# Fitting a nanobody to a strand of a bacterial endonuclease

A lysine, flanked by a tryptophan and a pair of isoleucines, sits on a strand of our target, a bacterial endonuclease. The binder is a nanobody.

Target sequence: MFHVYILESLKDKSQYVGFTQNLDLRLNYHNNKKVKSTKSKTPWKIIYTEKFDTRIEARSKEKYLKSATGRKFRKNLFRNSGD

Starting nanobody: QVQLVESGGGLVQAGGSLRLSCAASGRTDSLYFRAWFRRAPGKEREFVAAISWLQGYTYYTDSVKGRFTISRDHAKNTVSLQMNSLRPEDTAVYYCAASPTESARPENVDSWGQGTRVTVSA

The two are predicted to dock like this:
């Protein structure tokens, strides 16, 4: 079981896209500054998750979310109730 | 399959309190946001409150801030909505919801409960 996820930094609202087999463990690594690319902008919150049966499907979705089209999708997906 | 079952609705006078509960069963491991929506007579469903399952971040629509509190219980796989200082405009059918995102839009909801009716009399 694979999880594609989107994090939002509570520090500056920047986003990070990743995938993992253990979402709770991976989130703890990010927020304990164990991940080089995200440690400077801790803490992070999860704003999206999606589950896949296979690694190939999860990696494909991760690559999509990191693309220009995927950034547009992410921008439209996530808005506050007050917007 | 995820199943959501609400309870705790009823009739209450304005100024009173109710506590709604939502038990989840089935394949709940992929649902990281739990929410309450409500539908007043003649209106569409609107967002009330949400909580992130792992981290416990809470989100509220403006009209309920300070009066309603959403909470979660991992052991019972439940979310609750404590509703204080109830007003007649809070009268609605309240729906428990589960979602892959913190979005406040009903079209992003993966699973809905059947609803529990809350009536607040003047």

Every structure and outcome here is computed, not measured. Numbering is sequential along each chain, with no antibody scheme. Each round edits the parent sequence, the best design so far, and edits carry forward only where stated.

## Round 1

Problem: Is the F33H variant a stronger binder than the parent sequence?

Solution: No, it is predicted to be weaker. In CDR1, F33 rests against target I46 and I47, whereas the histidine variant has no reliable pose. A smaller, polar ring probably suits these greasy side chains less well.

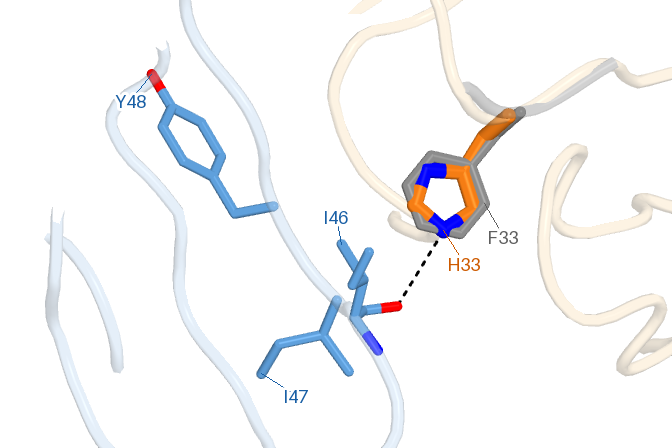
F33H beside target I46, I47 and Y48, with the old side chain gray, the new one orange and the target blue. These views use one predicted model apiece and draw its polar contacts as dashes; the discussion ignores those that don't recur across predictions.

## Round 2

Problem: Is binding lower or higher after Y32F+P100L?

Solution: Lower, by prediction. Y32 in CDR1 touches target L23 and T49, while P100 in CDR3 meets target Y48 and pairs backbones with T49. Removing the hydroxyl and the rigid proline together leaves the pose uncertain, and either could be responsible.

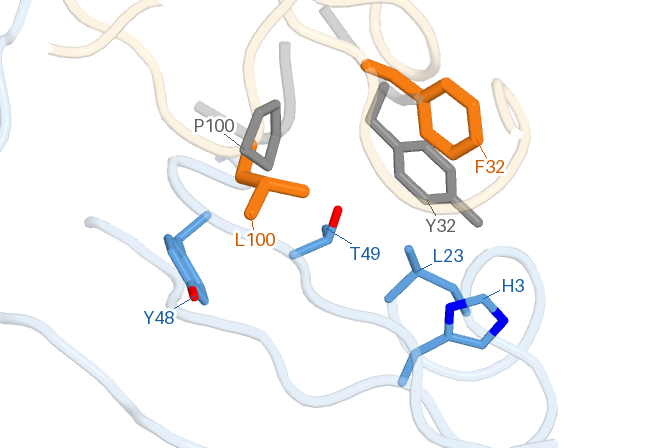
Y32F+P100L near target L23, Y48 and T49.

## Round 3

Problem: Could D29K+L54R+E102D+R105G cost the binder some of its grip?

Solution: Yes, the predicted grip loosens greatly, and no clear pose remains. In the parent, D29 and E102 form salt bridges with target K51 and K45, L54 touches target L23, and R105 bonds to the target's N76 backbone. Reversing a charge beside a lysine and charging a hydrophobic contact are both plausible costs.

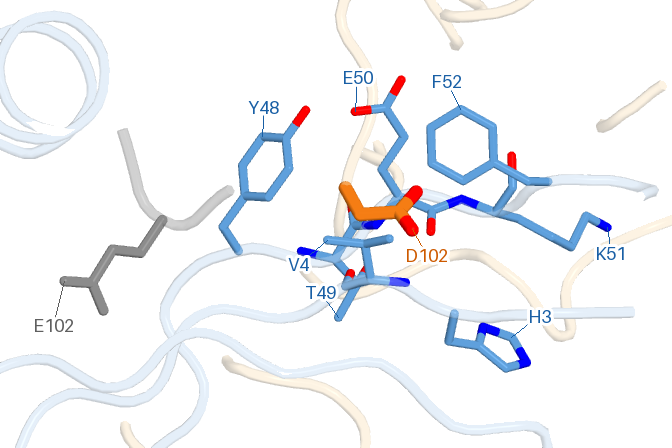
E102D overlaid on the parent's pose, with target residues including Y48, T49 and K51.

## Round 4

Problem: In which direction does Y59L+S103I push binding?

Solution: Downward, in the model, with no dependable pose. Leucine cannot supply the hydrogen bond from CDR2's Y59 to target K45. That may explain the loss, although S103, which grazes target L77, changes too.

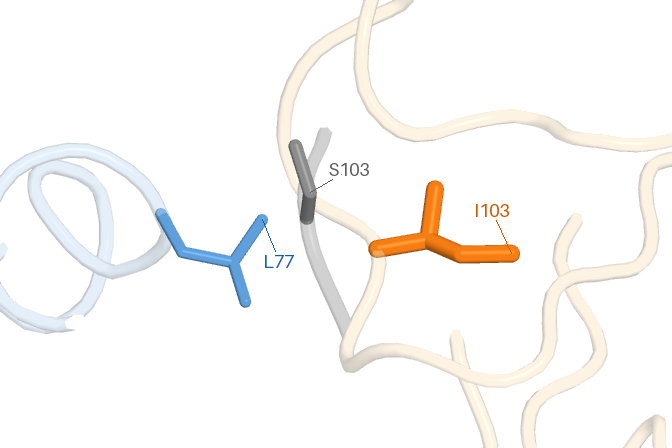
S103I beside target L77.

## Round 5

Problem: Suppose someone swaps in P100Y+E102W. Is that an upgrade?

Solution: No, a predicted downgrade. Y100 keeps a backbone hydrogen bond to target T49 but leans on K51 instead of Y48. W102 loses the salt bridge to target K45 and only brushes I47 and F78, where glutamate nestles. Extra bulk apparently cannot replace that fit.

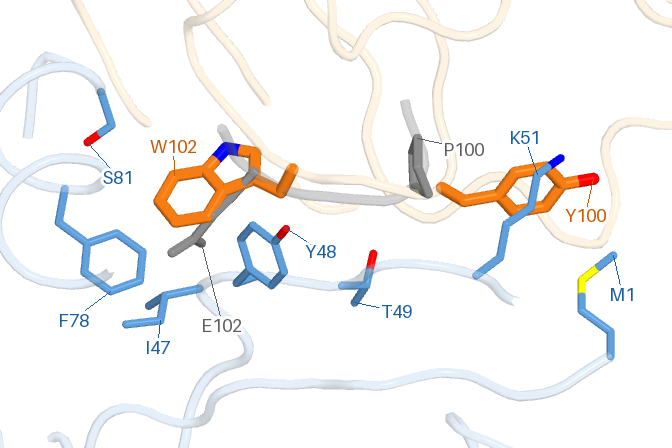
P100Y+E102W near target I47, Y48, K51 and F78, with the parent overlaid on the new pose.

## Round 6

Problem: A colleague thinks A104R binds more poorly than the parent sequence. Is that so?

Solution: No, predicted binding is comparable. A104 in CDR3 has no steady partner, and arginine only grazes target D83, seemingly too little for their opposite charges to matter.

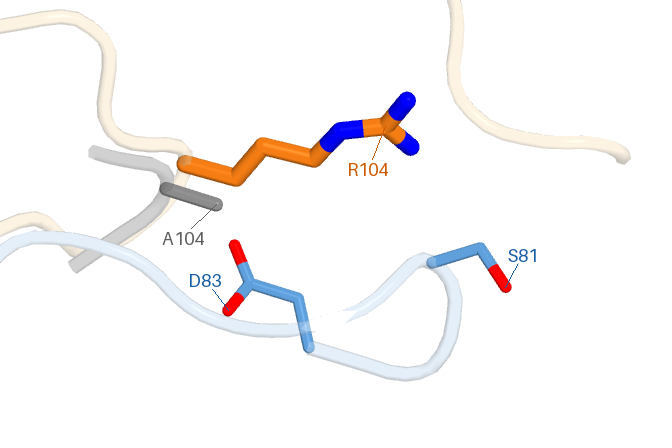
A104R near target S81 and D83.

## Round 7

Problem: Does P100Y+R105P make a stronger binder?

Solution: No, a far weaker one is predicted, with no settled pose. The parent's CDR3 uses these positions to hold the target backbone at T49 and N76. Proline lacks arginine's hydrogen bond donors and may distort the loop, though P100Y could share the blame.

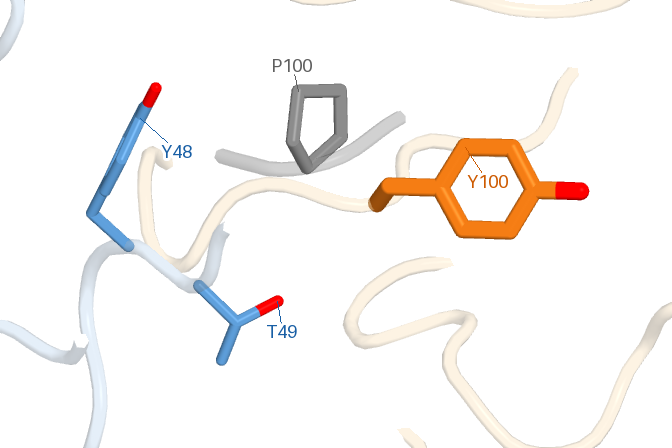
P100Y overlaid on the parent's pose beside target Y48 and T49.

## Round 8

Problem: Does F33R+A104F leave binding lower or higher?

Solution: Much lower in the prediction, and the binder's placement is uncertain. Arginine replaces the ring on target I46 and I47 with a charge, probably a poor match. A104 has no steady contact to lose, but phenylalanine there is not tested alone.

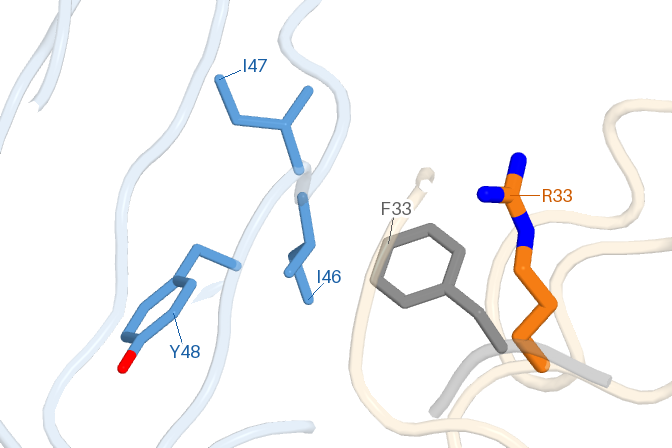
F33R beside target I46, I47 and Y48.

## Round 9

Problem: Could S30R+F33W+Y57F+R105I loosen the binder's hold?

Solution: Yes, the modelled hold loosens sharply, leaving no trustworthy pose. S30R brings positive charge near target K51, and F33W enlarges the ring on the isoleucines. Y57F removes a hydroxyl near target L10 and K45, while R105I removes the side chain bonding to target N76. Their effects cannot be separated.

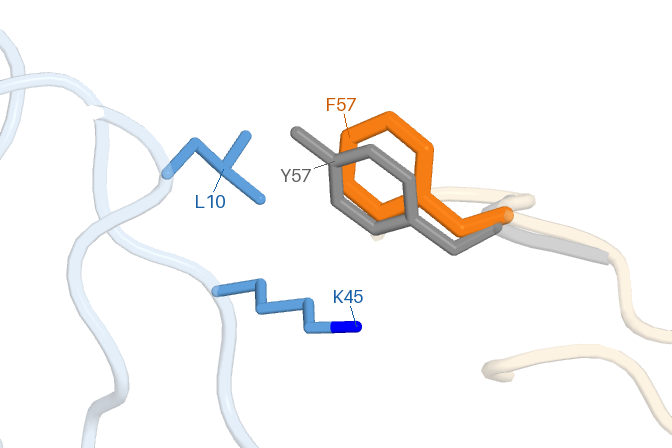
Y57F overlaid on the parent's pose beside target L10 and K45.

## Round 10

Problem: Which way does F33W alone push binding?

Solution: Downward, as computed, without a reliable pose. Since histidine also does worse, target I46 and I47 seem to prefer both the size and the nonpolar character of phenylalanine.

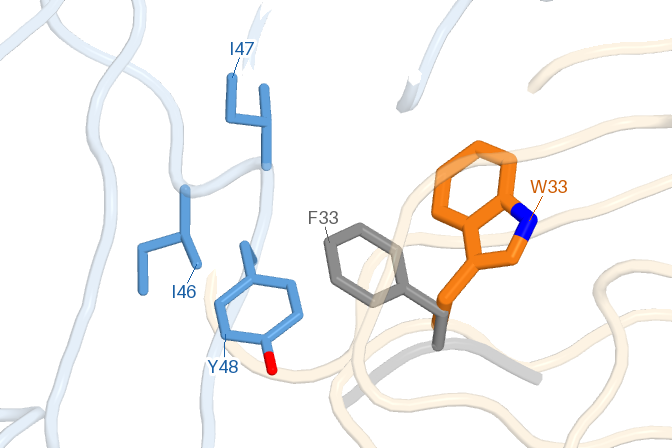
F33W beside target I46, I47 and Y48.

## Round 11

Problem: Would swapping in Y32H+S52N+P100N+A104R be an upgrade?

Solution: Yes, a predicted upgrade, and all four edits enter the parent sequence. H32 still touches target L23 and T49. In CDR2, N52 bonds to the target's I46 backbone, where serine has no steady contact. N100 keeps the backbone pairing with target T49 and adds a hydrogen bond to that backbone, while R104 rests on target S81.

Nearby, F33 gains target Y48, and T101 loses its bond to target I47. Asparagine amides suit exposed strand backbone, a plausible source of the gain, but no single edit can take the credit.

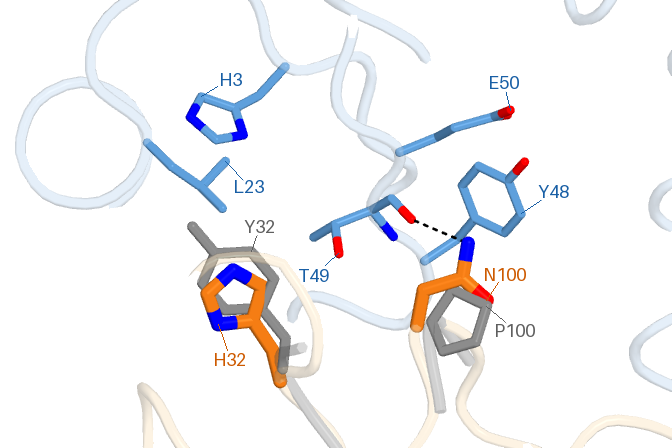
Y32H+P100N near target L23, Y48 and T49.

## Round 12

Problem: Is a colleague right that L54H+Q55W binds more poorly than the parent sequence?

Solution: Yes, far more poorly by prediction, with no clear pose. In CDR2, L54 touches target L23 and I46, while Q55 bonds to the target backbone at W44 and I46. The new rings probably cannot reproduce this close fit.

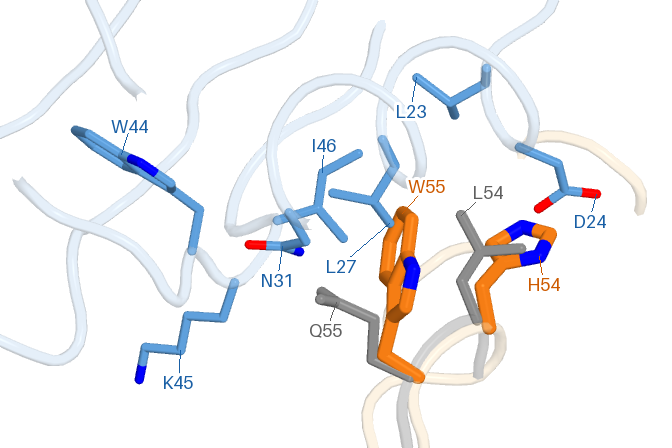
L54H+Q55W overlaid on the parent's pose near target L23, L27, W44 and I46.

## Round 13

Problem: Is the L54V+Y57R variant a stronger binder?

Solution: No, it is modelled as much weaker and cannot be placed reliably. Valine may fall short of target L23 and I46. Arginine replaces a ring lying on target L10 and K45, and may repel that lysine.

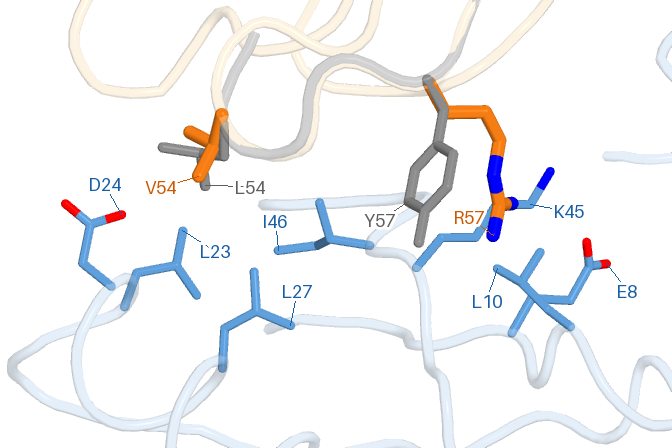
L54V+Y57R overlaid on the parent's pose near target L10, L23, K45 and I46.

## Round 14

Problem: Is binding lower or higher after T101A?

Solution: Higher, by prediction, so the edit is kept. Alanine retains threonine's contacts with target Y48 and L77. Elsewhere, R105 now touches target R79, N108 bonds to the target's L77 backbone, and E102 no longer sits near the like-charged target E8. A smaller, nonpolar residue may let CDR3 settle better.

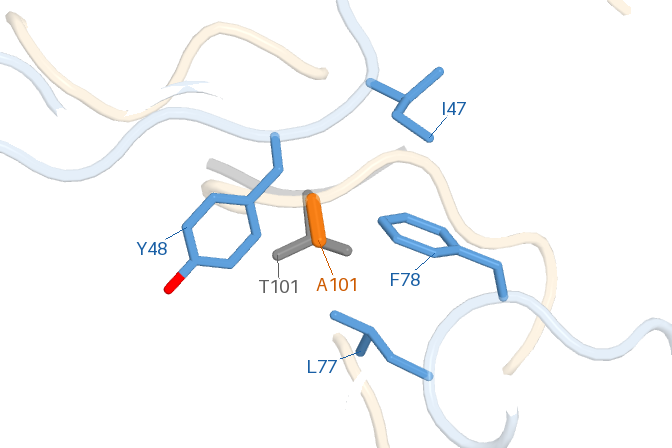
T101A among target I47, Y48, L77 and F78.

## Round 15

Problem: Could N108H cost the binder some grip?

Solution: No, the predicted grip stays about as before. Histidine at this CDR3 position loses the hydrogen bond to target L77 but still lies against it, suggesting that the bond is dispensable.

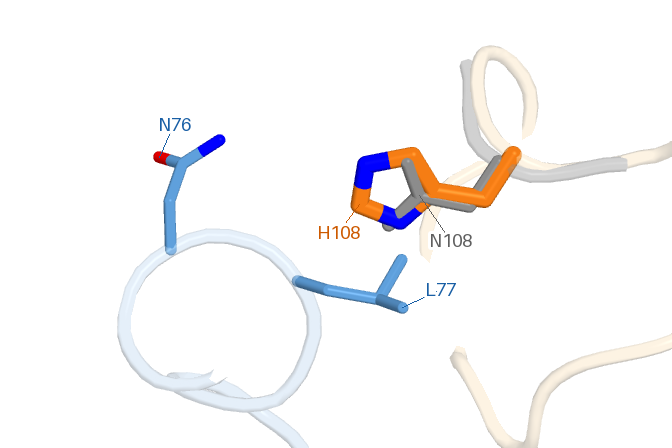
N108H beside target N76 and L77.

## Round 16

Problem: In which direction does W53L+N108H push binding?

Solution: Upward in the model, and both edits carry forward. H108 again rests on target L77, and Y59 now lies against target K45. Since N108H alone is neutral, W53L appears to make the difference, at least in this pairing. Neither residue at CDR2 position 53 steadily touches the target, so direct contacts do not explain the gain.

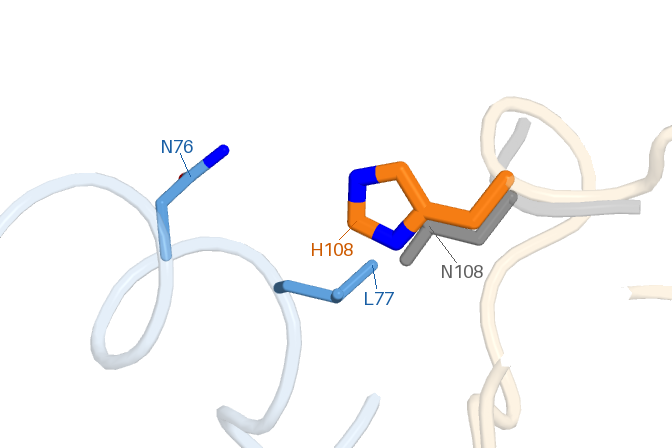
N108H with target N76 and L77.

## Round 17

Problem: Suppose someone swaps in Q55N. Is that an upgrade?

Solution: No, a large predicted downgrade. Glutamine lies along target L27 and K45 and bonds to the W44 and I46 backbone. Asparagine merely skims target K45 and I46, and the binder's hydrogen bonds shift elsewhere too. The same amide on a chain one carbon shorter apparently cannot reach.

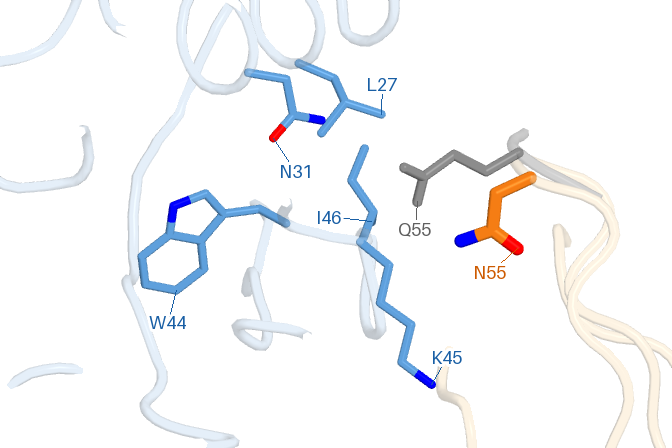
Q55N near target L27, W44, K45 and I46.

## What this target wants

The best design comes from round 16 and is predicted to bind far better than the start. It carries Y32H+S52N+W53L+P100N+T101A+A104R+N108H.

Final sequence: QVQLVESGGGLVQAGGSLRLSCAASGRTDSLHFRAWFRRAPGKEREFVAAINLLQGYTYYTDSVKGRFTISRDHAKNTVSLQMNSLRPEDTAVYYCAASNAESRRPEHVDSWGQGTRVTVSA

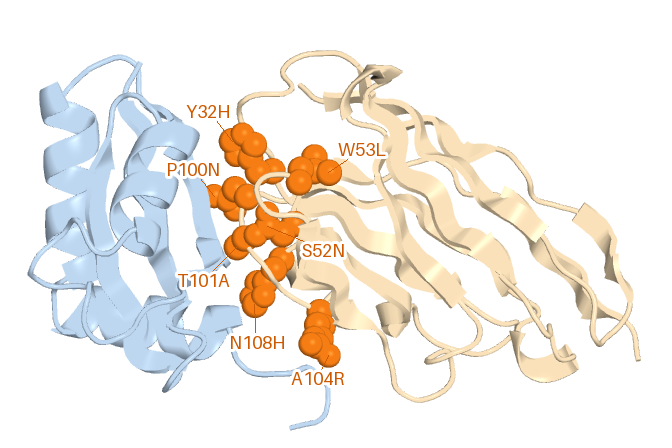
The final complex, with the target pale blue, the binder pale orange and side chains changed from the start as orange spheres.

The predictions favor a binder that hydrogen bonds to the target's strand backbone from W44 to T49. Glutamine's reach at binder position 55 is the clearest requirement, with asparagines at 52 and 100 adding bonds. For packing, they favor phenylalanine at 33 and leucine at 54 against the target's isoleucine patch, and a small alanine at 101 against target Y48, L77 and F78.

The favored design also surrounds target K45 with Y57, Y59 and E102, and pairs D29 with target K51, though these positions, like 52, 54 and 100, are tested only in combinations. The predictions argue against shortening binder Q55 or replacing F33 and, more tentatively, against adding positive charge near the target's lysines or bulky residues at binder positions 100 and 102.